Mutating an antibody Fv against a bacterial GIY-YIG protein

The target is a bacterial GIY-YIG domain-containing protein, possibly a single domain of it. The site is a largely helical surface that mixes charged and hydrophobic side chains.

Target sequence: MTWFIYLAKGKDKSLYTGITTNIKRREKEHNFDNKLGSKSLRAKRPVKIVYSELYNNQSEAREREIEIKSWKRKYKLKLIEGNNGFTRKFSSENVPGP

The binder is an antibody Fv with a heavy chain (HC) and a light chain (LC), each numbered sequentially as shown.

Starting design: VH: EVKLEESGGGLVQPGGSMKLSCAASGFSSRRPRMDWVRQSPEKGLEWVAEIPHVVDDEAIHYAESVKGRFTVSRDDSKSSVYLQMNSLRAEDTGIYYCSGVGFLYWGQGTLVTVSA VL: QVVLTQSPGIMSASPGEKVTITCSASSSVYELYWFQQKPGTSPKLWIYSASNLVSGVPARFRGSGSGTSYSLTISRMEAEDAATYYCQQHSDDTITFGGGTKLEIK

In silico complex, binder last:
Amino acid sequence: MTWFIYLAKGKDKSLYTGITTNIKRREKEHNFDNKLGSKSLRAKRPVKIVYSELYNNQSEAREREIEIKSWKRKYKLKLIEGNNGFTRKFSSENVPGP
Amino acid sequence: EVKLEESGGGLVQPGGSMKLSCAASGFSSRRPRMDWVRQSPEKGLEWVAEIPHVVDDEAIHYAESVKGRFTVSRDDSKSSVYLQMNSLRAEDTGIYYCSGVGFLYWGQGTLVTVSA
Amino acid sequence: QVVLTQSPGIMSASPGEKVTITCSASSSVYELYWFQQKPGTSPKLWIYSASNLVSGVPARFRGSGSGTSYSLTISRMEAEDAATYYCQQHSDDTITFGGGTKLEIK
């Protein structure tokens, strides 16, 4: 089953890292659904997903999520800068990062 | 396969110094963020210091209890991170772990005993 | 800095019993992690971001909470779940742990 890791940006330019099976649905949940969306993003609407990576399973996506959450903001911004709007799949040896 | 191995612990007198090493291998990231954490029966788990991706590039955060006495460093050519401990006190006694990638990976720990 | 208070400090549970361990923070936290540790071994990351199970963690575990109040729940206790559980918070530039909850099997 396909899983995505994503970075979302709130109106205050704060960054949120998450995983989902559907990027567009998850963005709508963060903006409009007070039960399924993130509480931490509720005060920061509108929220836009600005980066994503594709993985074959949830386990790989969760490990990547933990890794990216551990990064300083400037490295998360470098992922976004290197992205031109496409969801990318990377091999384990070519995963972007510091 | 990710592996972390701490070394350099042992017995030291109060006021002494010691340098711990952590050999890191198997990470997909070239410079993973890592942390030093210690554990004692009296205080349980206690975060000690961050080891940022690029040590020279950012302010390094330390626990208040060790500020000014402990210094972290890394040598990417040796895939190693270090904790220089100076002015050691009895309350610094414990097992010291290095941990990587948002605390997902841990070494086995190295025992530091500070005793007269 | 944020102080984490875990409750209870020690508890016992019979096989199949529901277990709830709590972690209370002195102020709201950004990230709340749970660790499992067995004697003679290193801590293991068990739950991250309050509710997300690390891969390989049994589905009987559940993390919940927000703000200052968090819990770890085991729906049905198993012998292998006997361990000490620690909560951990990430705020600003500091990281703190709770005092731990030792969970024993009866």

Residues marked HC or LC belong to the binder, and all others to the target. At the start, the HC CDR-H3 loop lies against Glu63, Ile66 and Glu67, while CDR-H2 reaches Trp71, Lys72, Lys74, Tyr75 and Pro98. The LC meets Ser59, Arg62, Glu65, Ile66 and Lys69. All structures and binding outcomes here are computed predictions, not measurements. Each trial mutates the running best and is compared with it, and only improvements are carried forward.

1. LC Y48K replaces a framework tyrosine that hydrogen-bonds to Arg62 and Glu65 and rests against Glu65 and Ile66. Predicted binding is far weaker. The variant has no reliable pose, so its contacts are unknown. Lysine could pair with a glutamate, but it probably cannot match the ring's combination of flat packing and a well-placed hydroxyl.

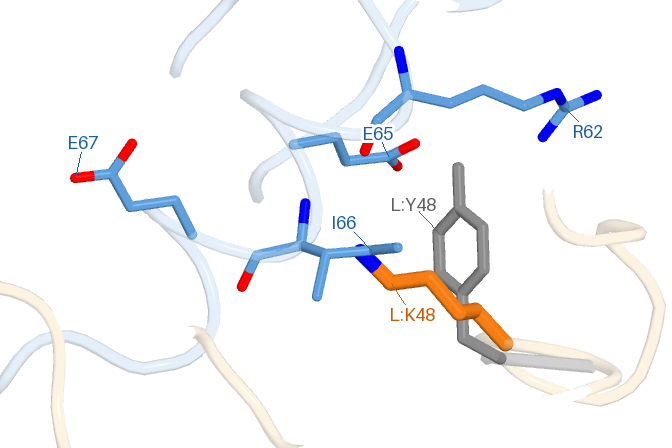
LC Y48K is overlaid on the earlier pose near Arg62, Glu65, Ile66 and Glu67, with the old side chain gray, the new one orange and target residues blue. The close-ups each come from a single predicted structure, whose polar contacts are dashed; some don't hold up in repeat predictions, and the text doesn't count them.

2. LC Y48W puts a larger aromatic in place of the same tyrosine, beside Arg62, Glu65 and Ile66. The mutation is predicted to weaken binding greatly, and the complex cannot be modelled with confidence. Aromatic character alone seems insufficient, since tryptophan has a different shape and lacks the hydroxyl.

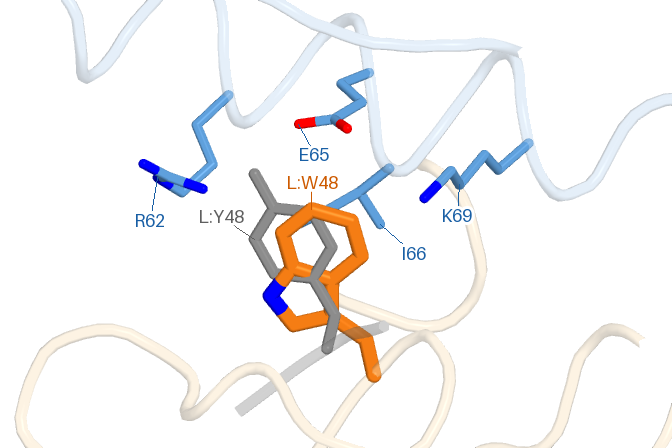
LC Y48W is shown with Arg62, Glu65, Ile66 and Lys69.

3. HC L104F changes a CDR-H3 leucine that nestles against Glu63 and Ile66. Predicted affinity is much lower. No dependable pose emerges, perhaps because the rigid phenyl ring does not fit the space that suits leucine.

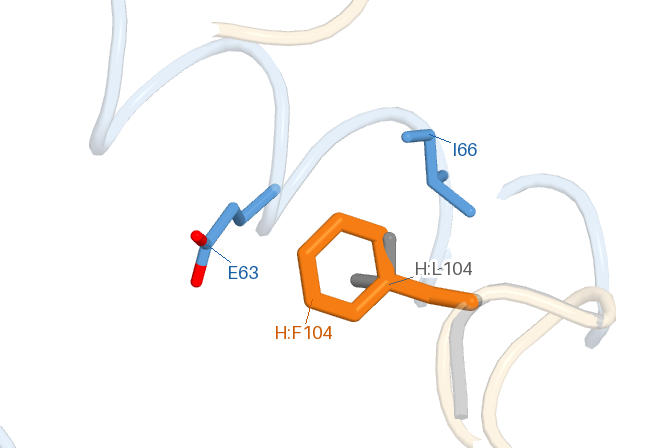
HC L104F is overlaid on the earlier pose beside Glu63 and Ile66.

4. LC H90I alters a CDR-L3 histidine that has no consistent target contact. The modelled interaction gets stronger, and the variant becomes the running best. The isoleucine sits against Ser70, and the pose shifts. HC Arg33 gains a backbone hydrogen bond to Glu67, HC Tyr105 meets Glu63, and LC Ser49 meets Lys69. Meanwhile HC His53 leaves Trp71 and Tyr75, and LC Ser55 loses its bond to Ser59. A branched nonpolar side chain may let the Fv settle better along the helix.

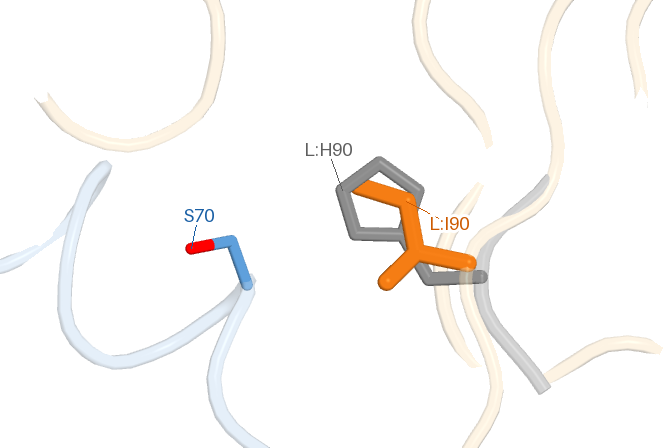
LC H90I is shown beside Ser70, with the old binder overlaid on the new pose.

5. HC Y105T shortens a CDR-H3 tyrosine that both lies against Glu63 and hydrogen-bonds to it. This is predicted to be deleterious. Threonine makes no lasting contact, and the backbone bond from HC Arg33 to Glu67 disappears. The new side chain has a hydroxyl but probably lacks the reach to use it.

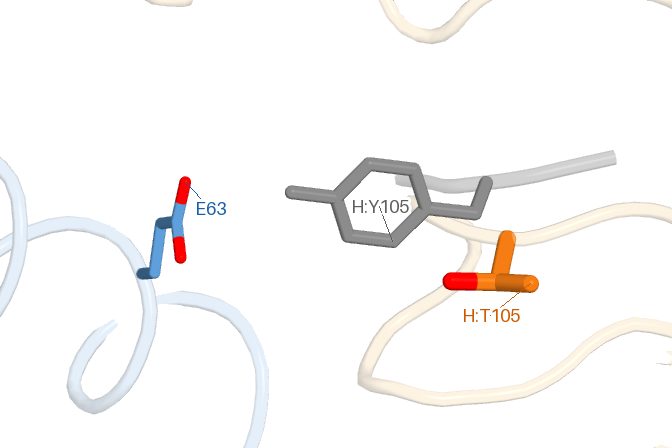
HC Y105T is shown with Glu63.

6. LC I90N exchanges the isoleucine touching Ser70 for a polar residue of similar size. Predicted binding is weaker. Asparagine does not hold the contact, and the pose shifts, reversing the gains and losses seen elsewhere in trial 4. Because histidine and asparagine behave alike, nonpolar packing here probably supports the more favorable pose.

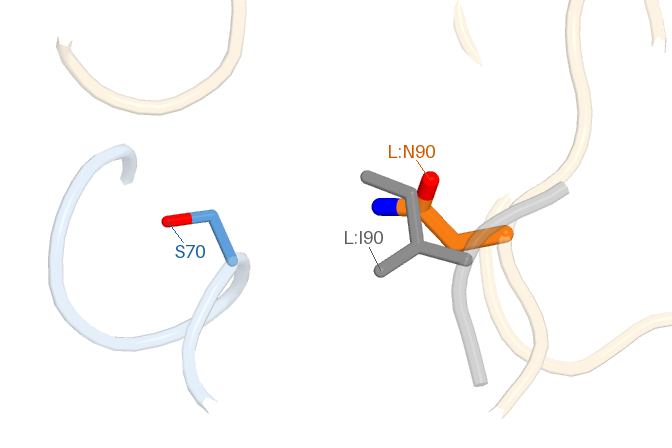
LC I90N is shown with Ser70.

7. HC E50L replaces a CDR-H2 glutamate that forms a salt bridge with Lys72. The modelled interaction gets much weaker, leaving no trustworthy pose. The likely cost is that the lysine faces a hydrocarbon where it had an opposite charge.

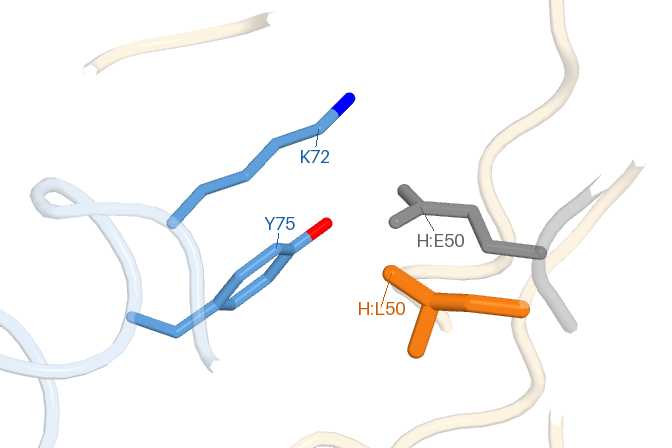
HC E50L is shown with Lys72 and Tyr75.

8. LC Y48W is now made in the design carrying LC H90I, where the tyrosine bonds to Arg62 and Glu65 and touches Glu65, Ile66 and Lys69. Predicted affinity is lower. Tryptophan lies against all four residues but makes neither hydrogen bond. A new salt bridge from HC Arg30 to Glu67 and a bond from HC Glu50 to Tyr75 do not compensate, which suggests that the tyrosine hydroxyl matters in both backgrounds.

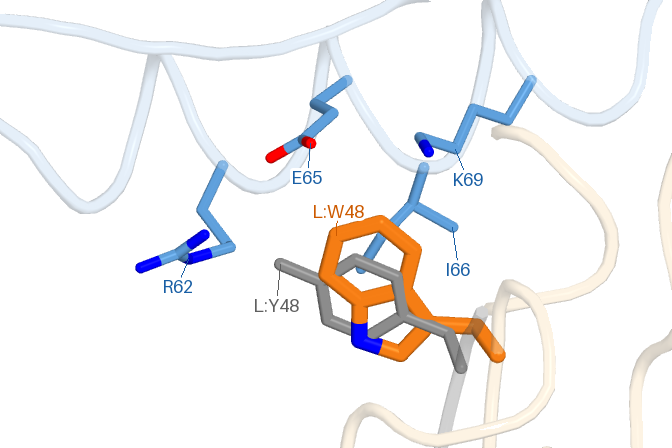
LC Y48W is shown among Arg62, Glu65, Ile66 and Lys69.

9. LC E31D removes one methylene from a CDR-L1 glutamate that rests on Lys69. The mutation is predicted to weaken binding. Aspartate loses touch with the target, and the bonds from HC Arg33 to Glu67 and from LC Asp92 to the Arg73 backbone are also lost. Since the charge is unchanged, length is the likely issue.

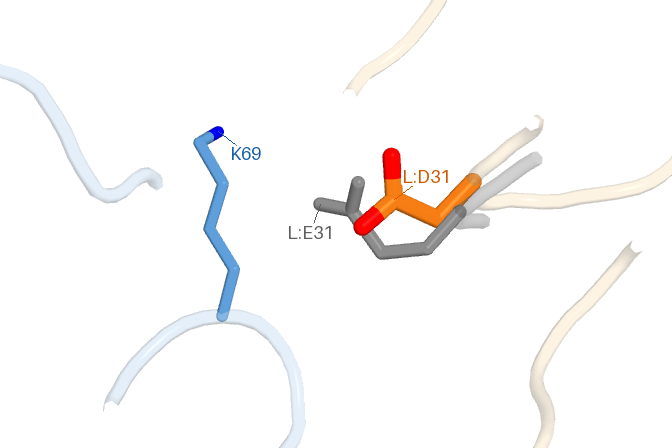
LC E31D is shown with Lys69.

10. HC V55W enlarges a CDR-H2 valine that makes no regular contact with the target. Predicted binding is stronger, so the mutation joins the running best. In a shifted pose, tryptophan reaches Lys78 and Pro98, HC Glu58 meets Lys74, and HC His53 leaves Pro98. The broad indole ring presumably covers surface that valine is too small to reach.

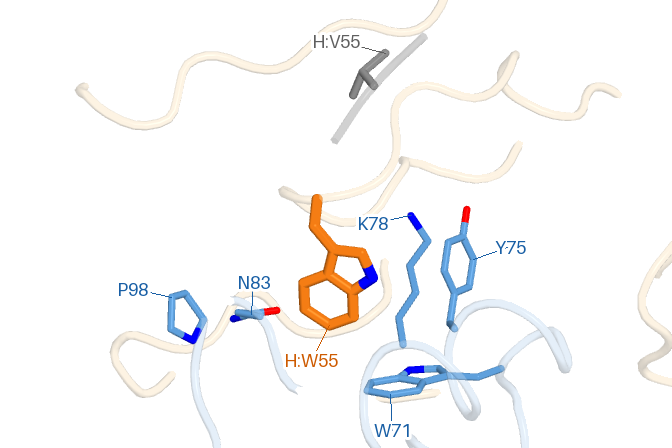
HC V55W is shown with Trp71, Tyr75, Lys78, Asn83 and Pro98, with the old binder overlaid on the new pose.

11. HC S28N changes a CDR-H1 serine with no persistent target contact. It is predicted to be neutral and is not kept. Asparagine also finds no partner, which may explain the result, although HC Arg33 loses its packing against Glu67 and Trp71.

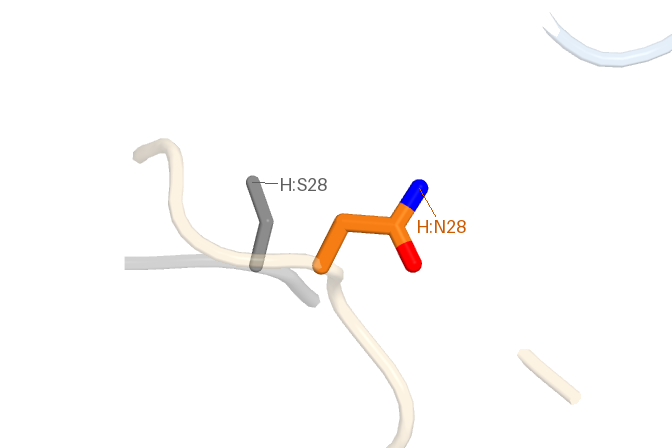
HC S28N is shown with no target residue close enough to draw.

12. LC S49L replaces a CDR-L2 serine that touches and hydrogen-bonds to Lys69. Predicted affinity is far lower, and the binder can no longer be placed reliably. Leucine cannot make the side-chain hydrogen bond, and its bulk may crowd the lysine.

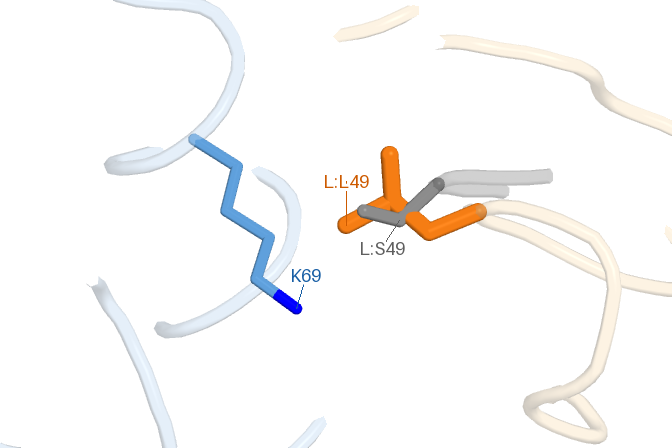
LC S49L is shown with Lys69.

13. HC V54T swaps a methyl for a hydroxyl on a CDR-H2 valine that only grazes Pro98. Predicted binding is about the same, so valine stays. Threonine hydrogen-bonds to the Pro98 backbone through both its main chain and its side chain. HC His53 regains Pro98, while HC Arg33 loses Trp71. Bonds to a chain terminus, which is often mobile and well hydrated, may bring little net benefit.

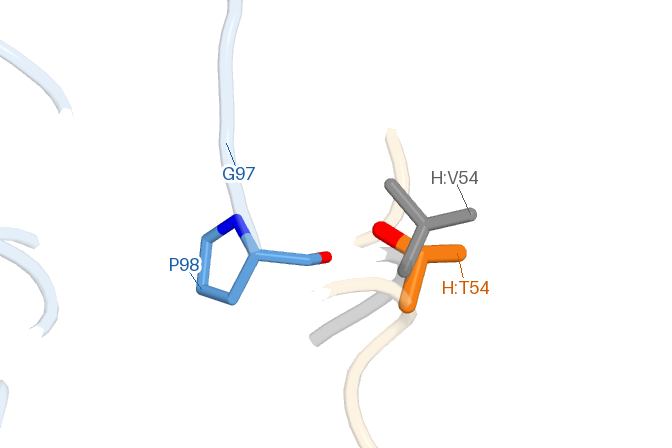
HC V54T is shown with Gly97 and Pro98.

14. LC Y33R replaces a CDR-L1 tyrosine that hydrogen-bonds to the Ile66 backbone. The mutation is predicted to be beneficial and is carried forward. Arginine keeps that bond, and HC Val101 gains contact with Glu67. A charged donor may suit the backbone carbonyl better, but the contacts change too little to explain the gain.

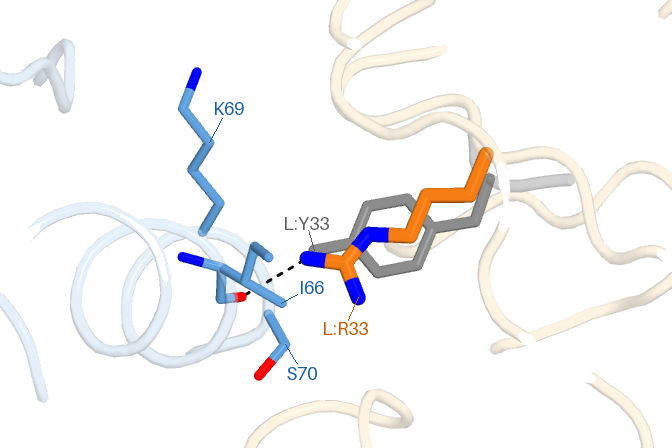
LC Y33R is shown with Ile66, Lys69 and Ser70.

15. HC S28N is tried in the current running best, where the serine lies against target Ser92. The modelled interaction is essentially unchanged, and serine is retained. Asparagine makes the same contact, while HC Trp55 leaves Tyr75 and LC Tyr30 loses a bond to Lys76. Either small polar residue appears acceptable here.

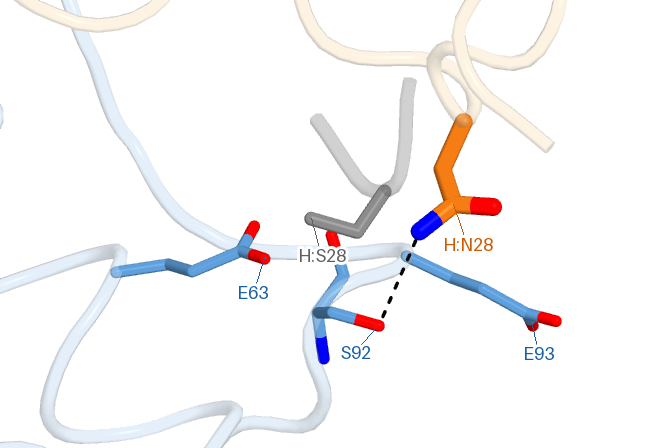
HC S28N is shown with Glu63, Ser92 and Glu93.

16. HC P32S alters a CDR-H1 proline that brushes Glu67 and Pro98. Predicted affinity hardly moves, and the running best stands. Serine forms a hydrogen bond to Glu67, but HC His61 parts from Lys72 and HC Val101 from Glu67. The gain and the losses may cancel.

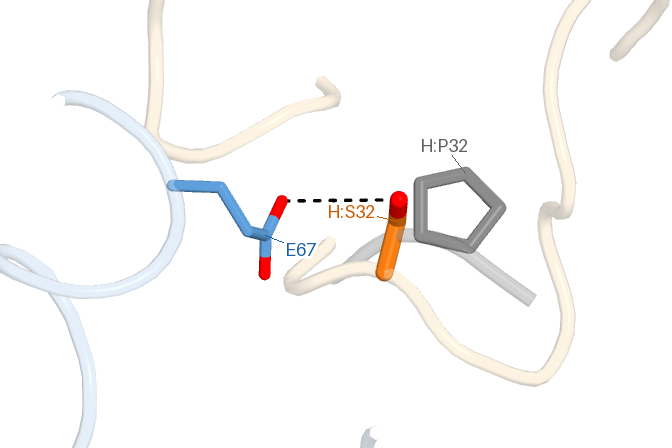
HC P32S is shown with Glu67.

17. HC R33Y replaces a CDR-H1 arginine that lies across Glu67, Ser70 and Trp71, bonds to the Ser70 backbone, and bonds through its own backbone to Glu67. The modelled interaction gets weaker. Tyrosine contacts Tyr75 and Pro98 instead, and HC Trp55 loses Trp71. The ring's new packing apparently cannot replace the hydrogen bonds made with a long, flexible arginine in place.

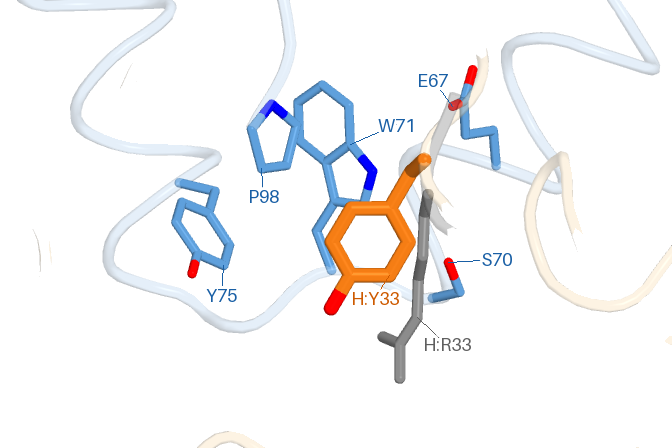
HC R33Y is shown with Glu67, Ser70, Trp71, Tyr75 and Pro98.

18. HC P52L changes a CDR-H2 proline that has no stable contact with the target. It is predicted to strengthen binding and is kept. Leucine settles against Trp71 and Tyr75 as the pose shifts. HC Val54 joins it on both rings and HC Glu50 bonds to Tyr75, while HC Trp55 moves off Trp71, Tyr75 and Lys78. Leucine probably covers this aromatic patch well, and removing proline may also free the loop to adjust.

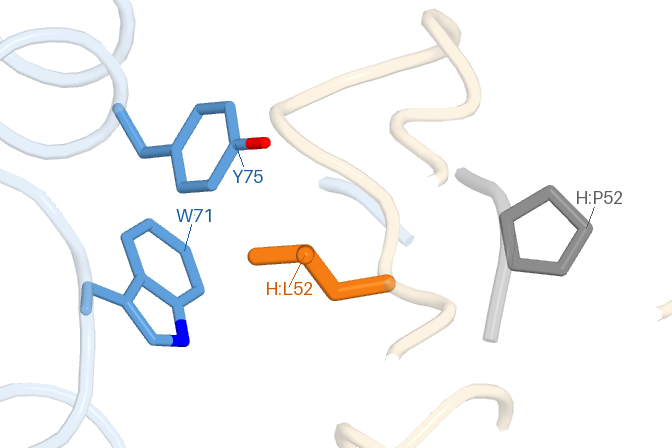
HC P52L is shown with Trp71 and Tyr75, with the old binder overlaid on the new pose.

The overall best design comes from trial 18 and carries LC H90I, LC Y33R, HC V55W and HC P52L. Its predicted binding is far stronger than that of the starting design, and its interface is modelled with confidence.

Final design: VH: EVKLEESGGGLVQPGGSMKLSCAASGFSSRRPRMDWVRQSPEKGLEWVAEILHVWDDEAIHYAESVKGRFTVSRDDSKSSVYLQMNSLRAEDTGIYYCSGVGFLYWGQGTLVTVSA VL: QVVLTQSPGIMSASPGEKVTITCSASSSVYELRWFQQKPGTSPKLWIYSASNLVSGVPARFRGSGSGTSYSLTISRMEAEDAATYYCQQISDDTITFGGGTKLEIK

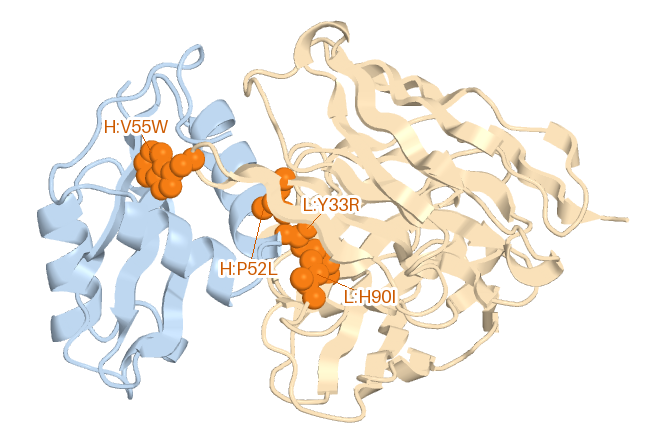
The final complex is shown with the target pale blue, the binder pale orange and the side chains that differ from the start as orange spheres.

Along the helix from Arg62 to Ser70, the predictions favor closely fitted side chains with well-placed hydrogen bonds. These are tyrosine at LC 48 for Arg62 and Glu65, tyrosine at HC 105 for Glu63, and leucine at HC 104 against Glu63 and Ile66. Lys69 is best served by a small serine at LC 49 and a full-length glutamate at LC 31. Arginine is favored at position 33 of both chains, where it bonds to the target backbone, and nonpolar isoleucine at LC 90 beside Ser70.

From Trp71 onward, the predictions favor hydrophobic cover from CDR-H2. HC Leu52 and HC Val54 lie on Trp71 and Tyr75, and the large HC Trp55 ends up against Tyr51, Leu79, Gly82 and Asn83. HC 50 is better left as glutamate, which partners first Lys72 and finally Tyr75. HC Asp57 forms a salt bridge with Lys78, although no trial tests its value.

The predictions disfavor added bulk at HC 104 or LC 49, shorter side chains at HC 105 or LC 31, lysine or tryptophan at LC 48, tyrosine at HC 33, leucine at HC 50, and the polar residues tried at LC 90. Small polar substitutions at HC 28, 32 and 54 bring no predicted gain, even when they add hydrogen bonds. Most of the predicted gains come from placing a suitably sized hydrophobic side chain where the old residue makes no consistent contact.